# Side-chain replacements in a nanobody against a DivIVA domain-containing protein

The target was a DivIVA domain-containing protein from *Nocardia cyriacigeorgica*.

Target sequence: MLAPADVHRMRFTPAPLEQRGYHVEEVDAFLDLVAATLAHDGPGSLTVDDVRAVRFTVARLGVRGYQRDEVDAFLDLVVTALQQPVGLR

Starting nanobody, numbered sequentially along the chain: QVQLQESGGGLVQAGGSLKLSCTASGLTSRIRQMGWFRQIARKKREFVASIITSDGSTNYLDSVKGRFIISRDDAKNTLYLQMNSLKPEDTAVYYCAAADFVTTSFREVLYAYWGQGTQVTVSS

The predicted pose of the binder on its target:
Amino acid sequence: MLAPADVHRMRFTPAPLEQRGYHVEEVDAFLDLVAATLAHDGPGSLTVDDVRAVRFTVARLGVRGYQRDEVDAFLDLVVTALQQPVGLR
Amino acid sequence: QVQLQESGGGLVQAGGSLKLSCTASGLTSRIRQMGWFRQIARKKREFVASIITSDGSTNYLDSVKGRFIISRDDAKNTLYLQMNSLKPEDTAVYYCAAADFVTTSFREVLYAYWGQGTQVTVSS
């Protein structure tokens, strides 16, 4: 069960220098919304469709980025968590 | 960290035109997408238009498509909404908004930064 604290503890591997990762600030900003959603905080609850709609900039070579496959896999966990009934989360 | 200030609202007759502006300041390099929302009295805020800062791609609410044009001046950090063929139904408070990432969703939750709003009133 994915909890708000799990989002805050998430550490993505930096992309290797020869690869392009997702722009770290964009991912971090979206994860704040994910954490707020899992905690049922505030008016801004994400839906499965919202998670599927986000597009992160692929950083240029030599710019800090998160490994894309790790971010993508984590978002799949978020979708799964959002599809579960509230009592099972 | 990002501040948005709208201007250009006012009273206009049906069929008329109005151009809204929104100046962004602060950590504007974080902005990946900007948009306009509007709040018609006693209703939820609704999406009007968006623009992606990196490539200029736009999206529009169906009811304004062809009448409203969103654009941005990168040098001035200013977002615009040209509103043509205005109808009384367009009467609302218009809000400038910005997001830290790109999204195809029209939902306001995805936009972290908001202006104070500017009133547009279209008389019949």

All structures and binding effects here were computed rather than measured, and may be mistaken.

## Arg107→Val

Arg107, in the binder's CDR3 loop, formed a salt bridge with target Asp50 and a hydrogen bond to the backbone of target Ser45. With valine there, the binder was predicted to bind far worse, and the starting design remained the incumbent, the best design so far.

The variant had no reliable modelled pose. A short hydrocarbon side chain can supply neither polar interaction, which probably explains the loss.

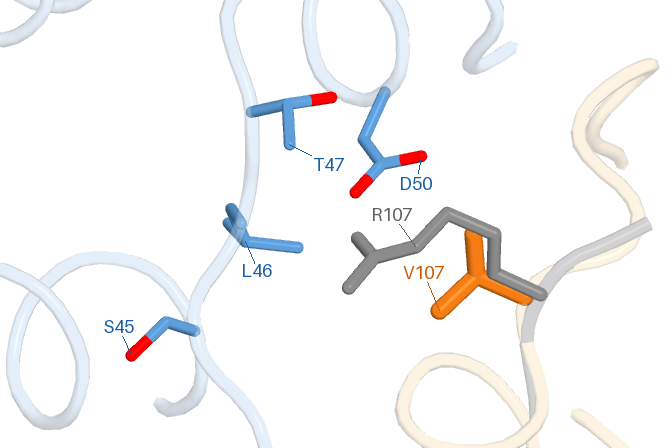
Arg107→Val is overlaid on the earlier design's pose near target Ser45 and Asp50, with the old side chain gray, the new one orange and target residues blue. Only one of the repeated predictions is pictured each time, with dashes for its possible hydrogen bonds; only those that persist from model to model count as bonds in the text.

## Asp100→Thr

The binder's Asp100, also in CDR3, rested against Ala29 on a target helix. Threonine was flagged for a large predicted loss of affinity and was dropped.

No dependable placement emerged. One contact with alanine hardly explains so much, though removing the negative charge or adding a branch beside the backbone may have disturbed the loop.

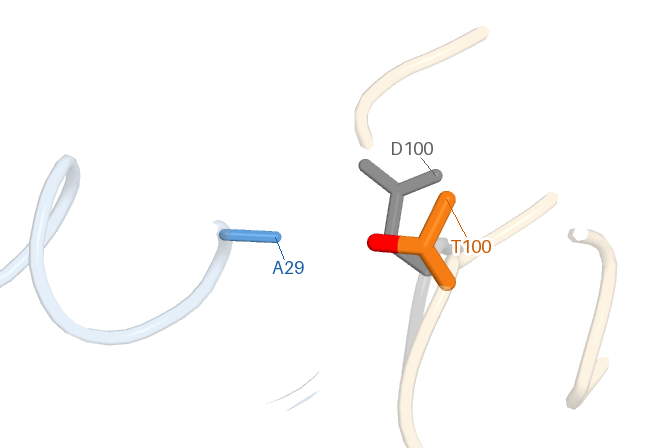
Asp100→Thr is shown with target Ala29.

## Leu110→Phe

Leu110 of the binder's CDR3 lay against target Asp50. Compared with the incumbent, the phenylalanine variant likely lost on binding by a wide margin.

Its position on the target was uncertain. Phenylalanine keeps the hydrophobic character, so the trouble may have been fitting a broad, rigid ring into space suited to leucine.

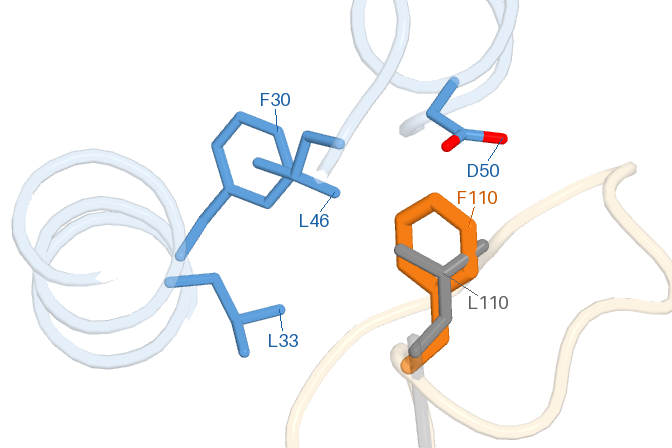
Leu110→Phe is shown with target Phe30, Leu33, Leu46 and Asp50.

## Ser105→Asn

Ser105 in the binder's CDR3 made a hydrogen bond to target Asp50. Asparagine appeared to raise predicted affinity, and this variant became the incumbent.

Asn105 kept the hydrogen bond and added packing against target Ala53, on the same helix. The slightly longer side chain probably covered more surface while still offering the carboxylate a donor.

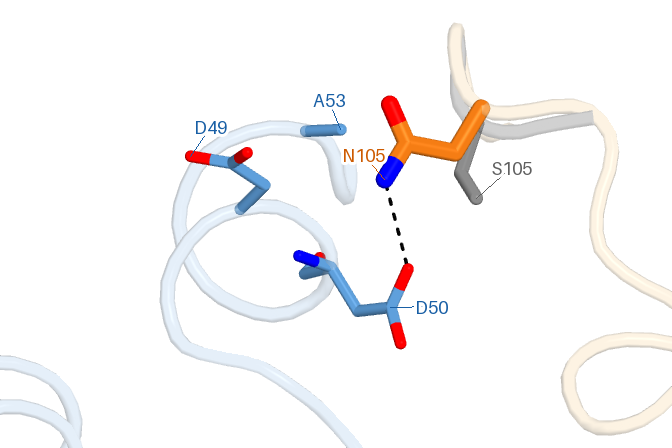
Ser105→Asn is shown with target Asp49, Asp50 and Ala53.

## Asn105→Tyr

The binder's new Asn105 touched both Asp50 and Ala53 of the target. With tyrosine in its place, the binder ended up with much weaker predicted binding, so asparagine stayed.

No convincing complex was obtained. Tyrosine can also donate a hydrogen bond, but its hydroxyl sits beyond a large ring and presumably overshot a partner that serine and asparagine could reach.

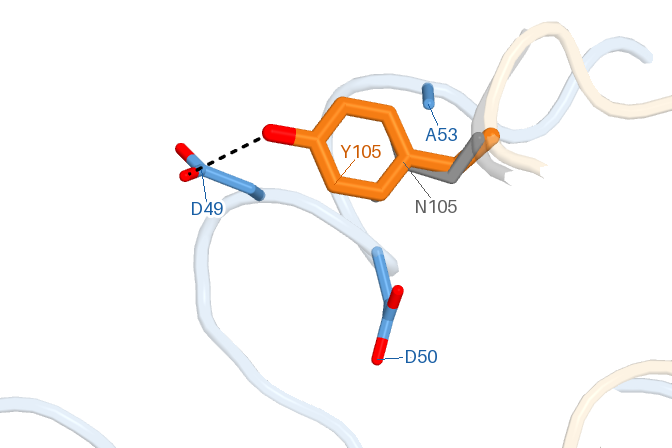
Asn105→Tyr is shown with target Asp49, Asp50 and Ala53.

## Arg107→Lys

The binder's Arg107 linked target Asp50 to the backbone of target Ser45. Lysine drew a flag for a steep drop in predicted affinity and was not retained.

The pose became unreliable even though the positive charge remained. Arginine's flat guanidinium group offers hydrogen bonds in several directions, and lysine's single amino group probably could not reproduce that geometry.

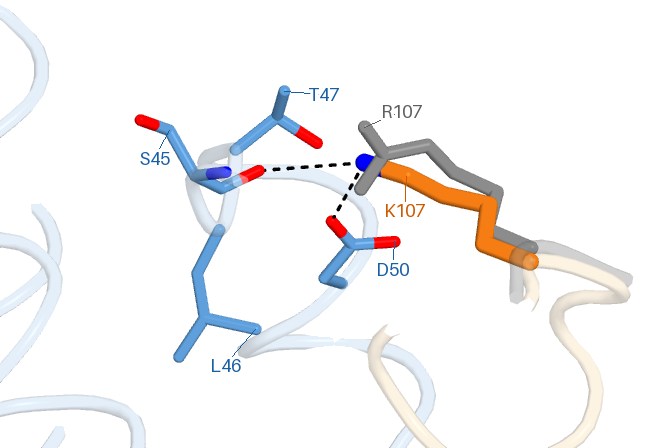
Arg107→Lys is shown with target Ser45, Leu46, Thr47 and Asp50.

## Arg107→Gly

Besides its polar bonds, the binder's Arg107 packed against target Asp50. Against the incumbent, glycine was predicted to lose heavily on binding, and arginine was kept.

The variant could not be placed with confidence. Glycine cannot crowd its neighbours, so the result suggested that arginine supplied interactions the interface needed. Extra loop flexibility may also have hurt.

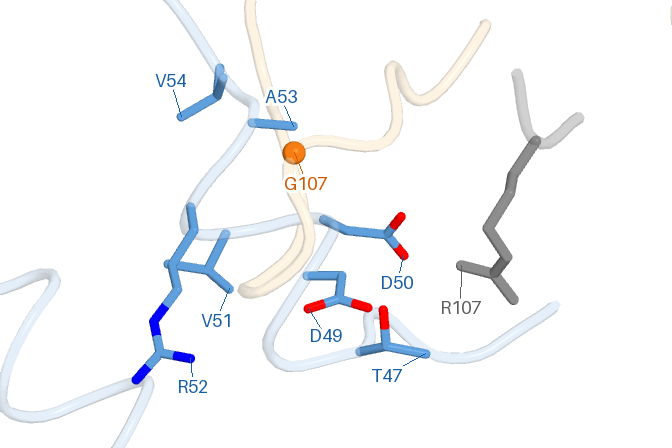
Arg107→Gly is overlaid on the earlier design's pose near target Thr47, Asp50 and Ala53.

## Ile52→Val

Ile52, in the binder's CDR2, had no persistent contact with the target. Valine seemed to leave predicted affinity where it was, and the incumbent stood.

Val52 made no lasting contact either. Trimming one carbon from a residue outside the contact surface probably changed little that the target could sense.

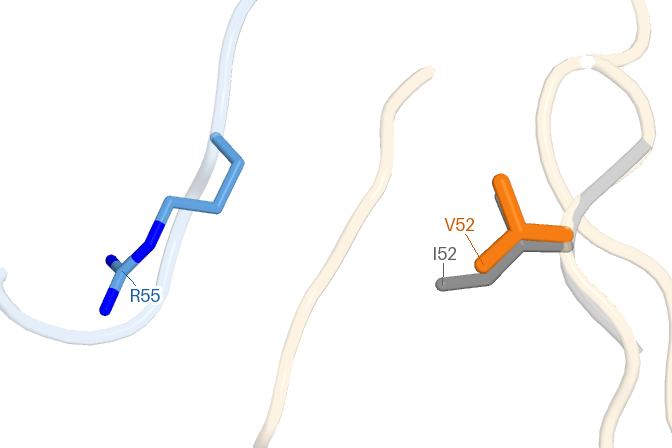
Ile52→Val is shown with target Arg55.

## Thr104→Trp

Thr104 in the binder's CDR3 formed a backbone-to-backbone hydrogen bond with target Ala53. With tryptophan, the binder was modelled as binding worse, so threonine remained.

Trp104 preserved that bond and packed against target Arg55, while the binder's Asn105 gained packing on target Asp50. These added contacts did not explain the decline. The bulky ring may have carried a cost in loop conformation.

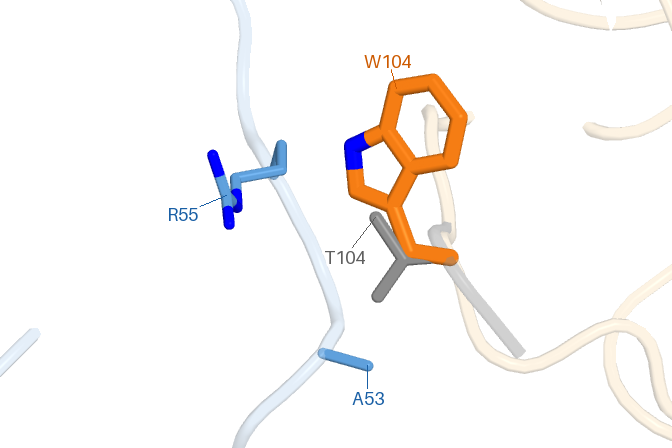
Thr104→Trp is shown with target Ala53 and Arg55.

## Val102→Pro

Val102 in the binder's CDR3 lay against Arg55, in a target loop, and their backbones shared a hydrogen bond. Proline was flagged for a predicted gain in affinity and joined Asn105 in the new incumbent.

Pro102 kept both interactions and also touched target Glu26. Elsewhere, binder Arg32 in CDR1 gained packing on target His23, binder Phe101 reached Glu26, and binder Thr104 added a hydrogen bond to the backbone of target Ala53. Proline lacks a backbone NH, but its carbonyl can still accept a hydrogen bond. Its ring may have held the loop in a shape that suited several neighbours at once.

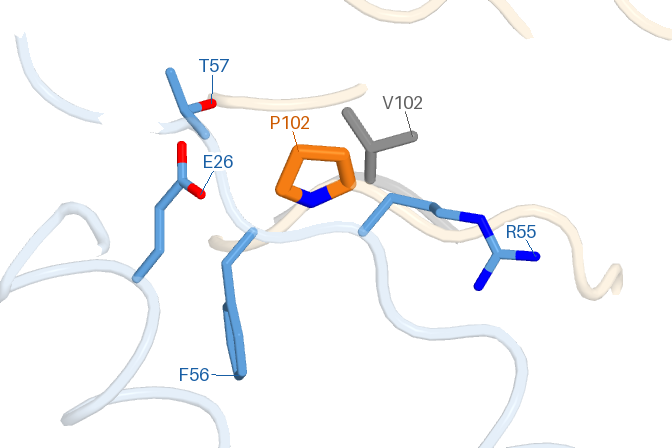
Val102→Pro is shown with target Glu26, Arg55, Phe56 and Thr57.

## Val109→Met

Val109 in the binder's CDR3 touched Gly44 in a target loop. Methionine likely tied with the incumbent on predicted binding and was not carried forward.

Met109 extended the contact to target Ser45 and Leu46. Any benefit may have been offset by the cost of ordering a flexible side chain, or this patch may simply have contributed little.

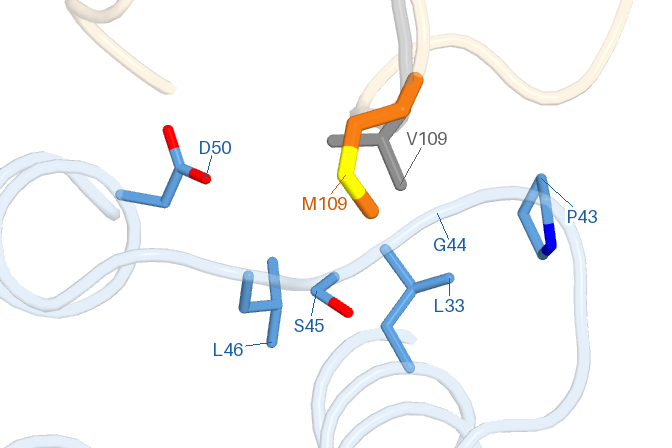
Val109→Met is shown with target Gly44, Ser45, Leu46 and nearby residues.

## Arg107→Leu

The binder's Arg107 still made both packing and polar contacts around target Asp50. Leucine appeared to leave predicted affinity far lower, and the incumbent was unchanged.

No trustworthy pose resulted. Leucine offers hydrocarbon bulk without charge or side-chain donors. Taken with valine, lysine and glycine, it suggested that the site needed arginine's combination of reach, charge and hydrogen bonding.

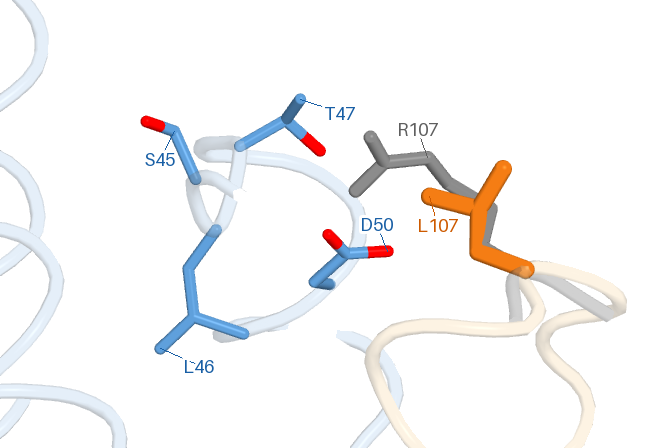
Arg107→Leu is overlaid on the earlier design's pose near target Ser45, Leu46, Thr47 and Asp50.

## Thr103→Tyr

Thr103 in the binder's CDR3 only grazed target Ala53, Val54 and Arg55. With tyrosine, the binder ended up far worse in predicted binding, and the replacement was discarded.

The complex was not modelled convincingly. Light contact need not mean spare room: this residue sat between two that bonded to the target's backbone, and a large ring may have pushed them away.

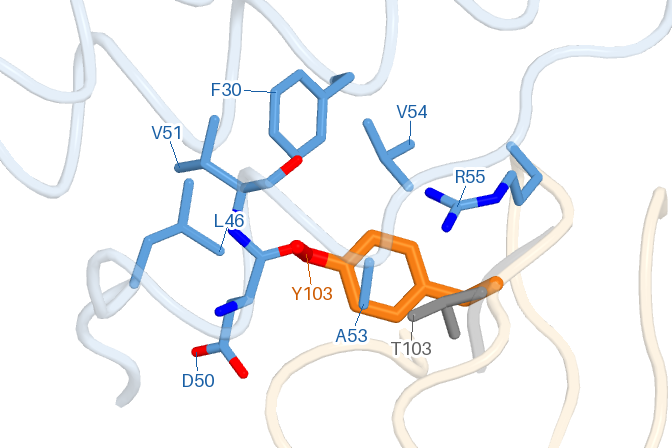
Thr103→Tyr is shown with target Ala53, Val54, Arg55 and surrounding residues.

## Phe101→Leu

Phe101 in the binder's CDR3 packed against target Glu26, Ala29, Phe30 and Leu33 on a helix, and Val54 and Phe56 in a loop. Leucine was flagged for a major loss of predicted affinity, so phenylalanine stayed.

Leu101 reached only Phe30 and Val54. Binder Arg32, Thr104 and Leu110 also lost their packing on target His23, Arg55 and Asp50, respectively, although binder Thr103 gained a hydrogen bond to the backbone of target Ala53. The smaller side chain probably underfilled a largely hydrophobic pocket, loosening the surrounding interface.

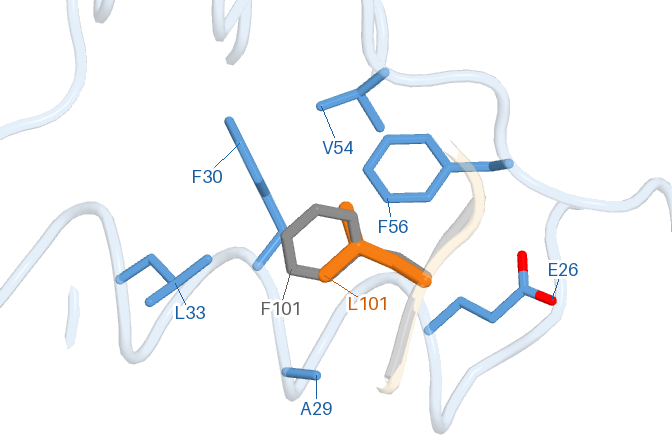
Phe101→Leu is shown with target Glu26, Ala29, Phe30, Leu33, Val54 and Phe56.

## Thr103→Leu

The binder's Thr103 made only glancing contact with the target from Ala53 to Arg55. Set against the incumbent, leucine was expected to lose badly on binding and was rejected.

Its pose could not be established. Both leucine and tyrosine are larger than threonine and lack its hydroxyl close to the backbone, so either crowding or the loss of that group could have been responsible.

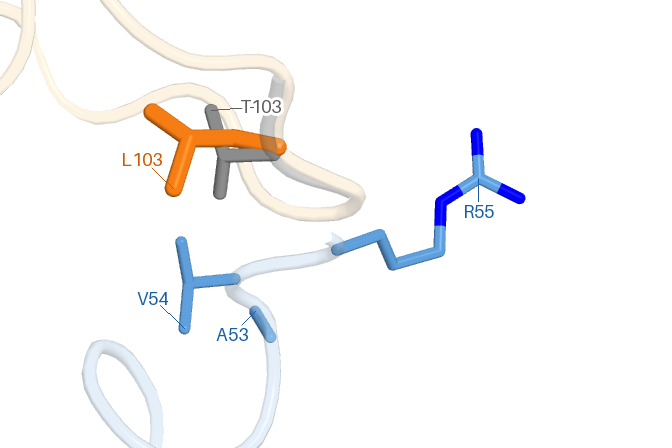
Thr103→Leu is shown with target Ala53, Val54 and Arg55.

## Asp100→Glu

The binder's Asp100 still leaned on target Ala29. Glutamate seemed to leave predicted affinity higher, and it entered the incumbent alongside Pro102 and Asn105.

Glu100 touched the same alanine, so the contacts did not account for the gain. Given the threonine result, one possibility is that the position favored a negative charge and that the longer side chain placed it more comfortably.

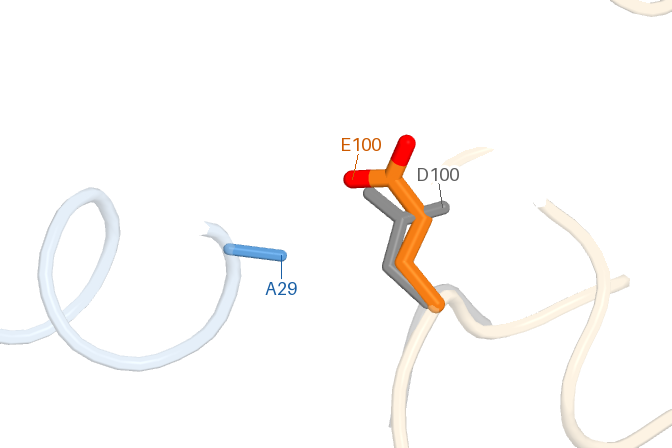
Asp100→Glu is shown with target Ala29.

## Leu110→Val

The binder's Leu110 packed against target Asp50, the partner of binder Asn105 and Arg107. With valine, the binder was predicted to bind much more weakly, and leucine was retained.

Val110 lost that packing and merely brushed target Leu33. A new hydrogen bond from binder Thr103 to the backbone of target Ala53 evidently did not compensate. Valine was probably too short for a space in which phenylalanine had seemed too bulky.

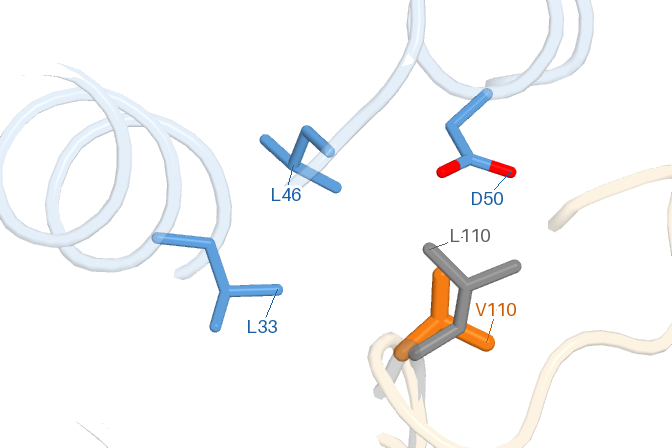
Leu110→Val is shown with target Leu33, Leu46 and Asp50.

## Leu110→Pro

In the incumbent, binder Leu110 still rested on target Asp50. Proline raised a flag for lower predicted affinity, though less severely than valine, and was not adopted.

Pro110 likewise lost Asp50 and hardly touched target Leu33. However, binder Val109 gained packing on target Ser45 and Leu46, which may have partly made up for the missing reach of leucine.

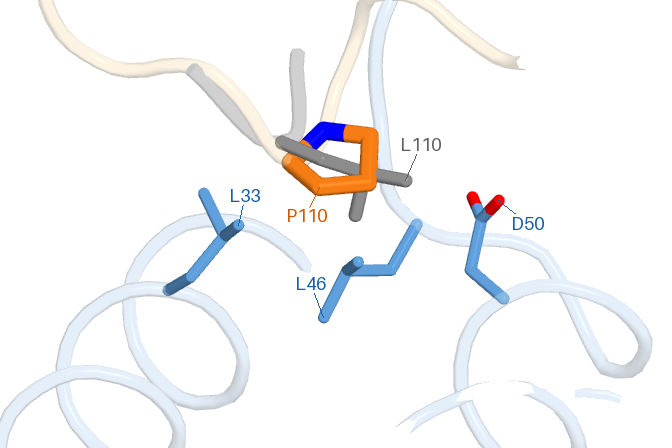
Leu110→Pro is shown with target Leu33, Leu46 and Asp50.

## Val109→Pro

The binder's Val109 sat against target Gly44. Compared with the incumbent, proline came out about level in predicted binding, and valine stayed.

Pro109 only skimmed target Leu33 and Pro43, and binder Arg107 lost its hydrogen bond to the backbone of target Ser45. Since neither more contact with methionine nor less with proline mattered much, this target loop probably contributed little. Arg107 may therefore have depended more on its pairing with target Asp50.

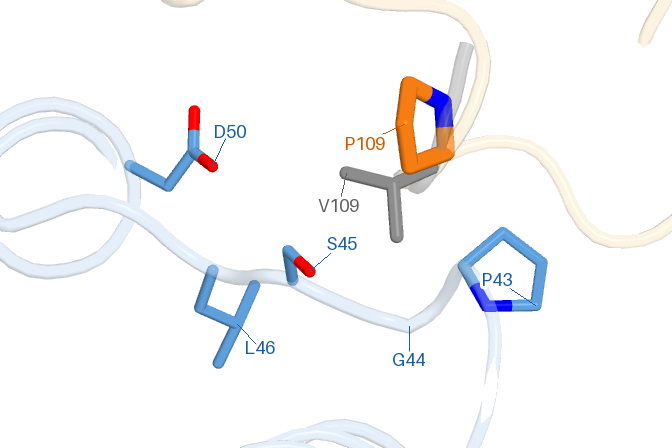
Val109→Pro is shown with target Pro43, Gly44, Ser45, Leu46 and Asp50.

## The resulting design

The best design carried Ser105→Asn, Val102→Pro and Asp100→Glu, all in CDR3. Its interface was modelled with confidence, and its predicted binding was far better than that of the starting nanobody.

Final sequence: QVQLQESGGGLVQAGGSLKLSCTASGLTSRIRQMGWFRQIARKKREFVASIITSDGSTNYLDSVKGRFIISRDDAKNTLYLQMNSLKPEDTAVYYCAAAEFPTTNFREVLYAYWGQGTQVTVSS

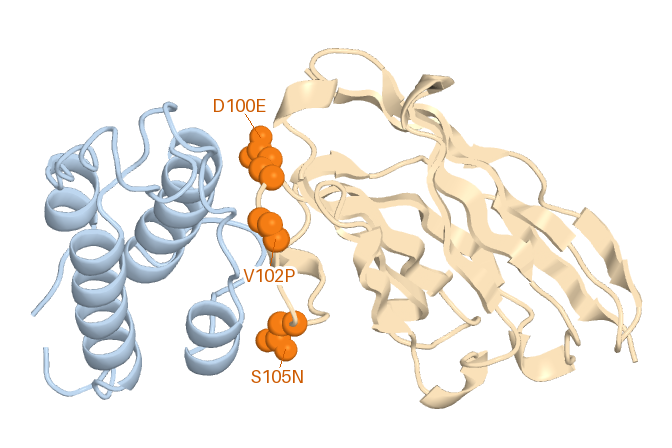
The whole final complex is shown with the target pale blue, the binder pale orange and the side chains that differ from the start as orange spheres.

## What the predictions favor against this target

The predictions favored a CDR3 with two anchors. One was binder Phe101, whose aromatic ring filled the pocket formed by target Ala29, Phe30, Leu33 and Val54. The other centred on target Asp50, which was best served by arginine at binder position 107, a compact hydrogen-bond donor such as asparagine at 105, and leucine at 110.

Between these anchors, binder positions 102 and 104 bonded to the target's backbone at Arg55 and Ala53. Proline was preferred at 102, and threonine at 103 and 104. Glutamate was the best residue tried at binder position 100. Binder Arg32 added a salt bridge to target Glu26, although its importance was never tested.

The predictions argued against bulky side chains at binder positions 103 to 105, threonine at 100, shrinking Phe101, resizing Leu110, and replacing Arg107 even with lysine. Positions 52 and 109 tolerated the replacements tried without benefit. Throughout, a close fit in shape and chemistry appeared to matter more for predicted binding than simply touching more of the target.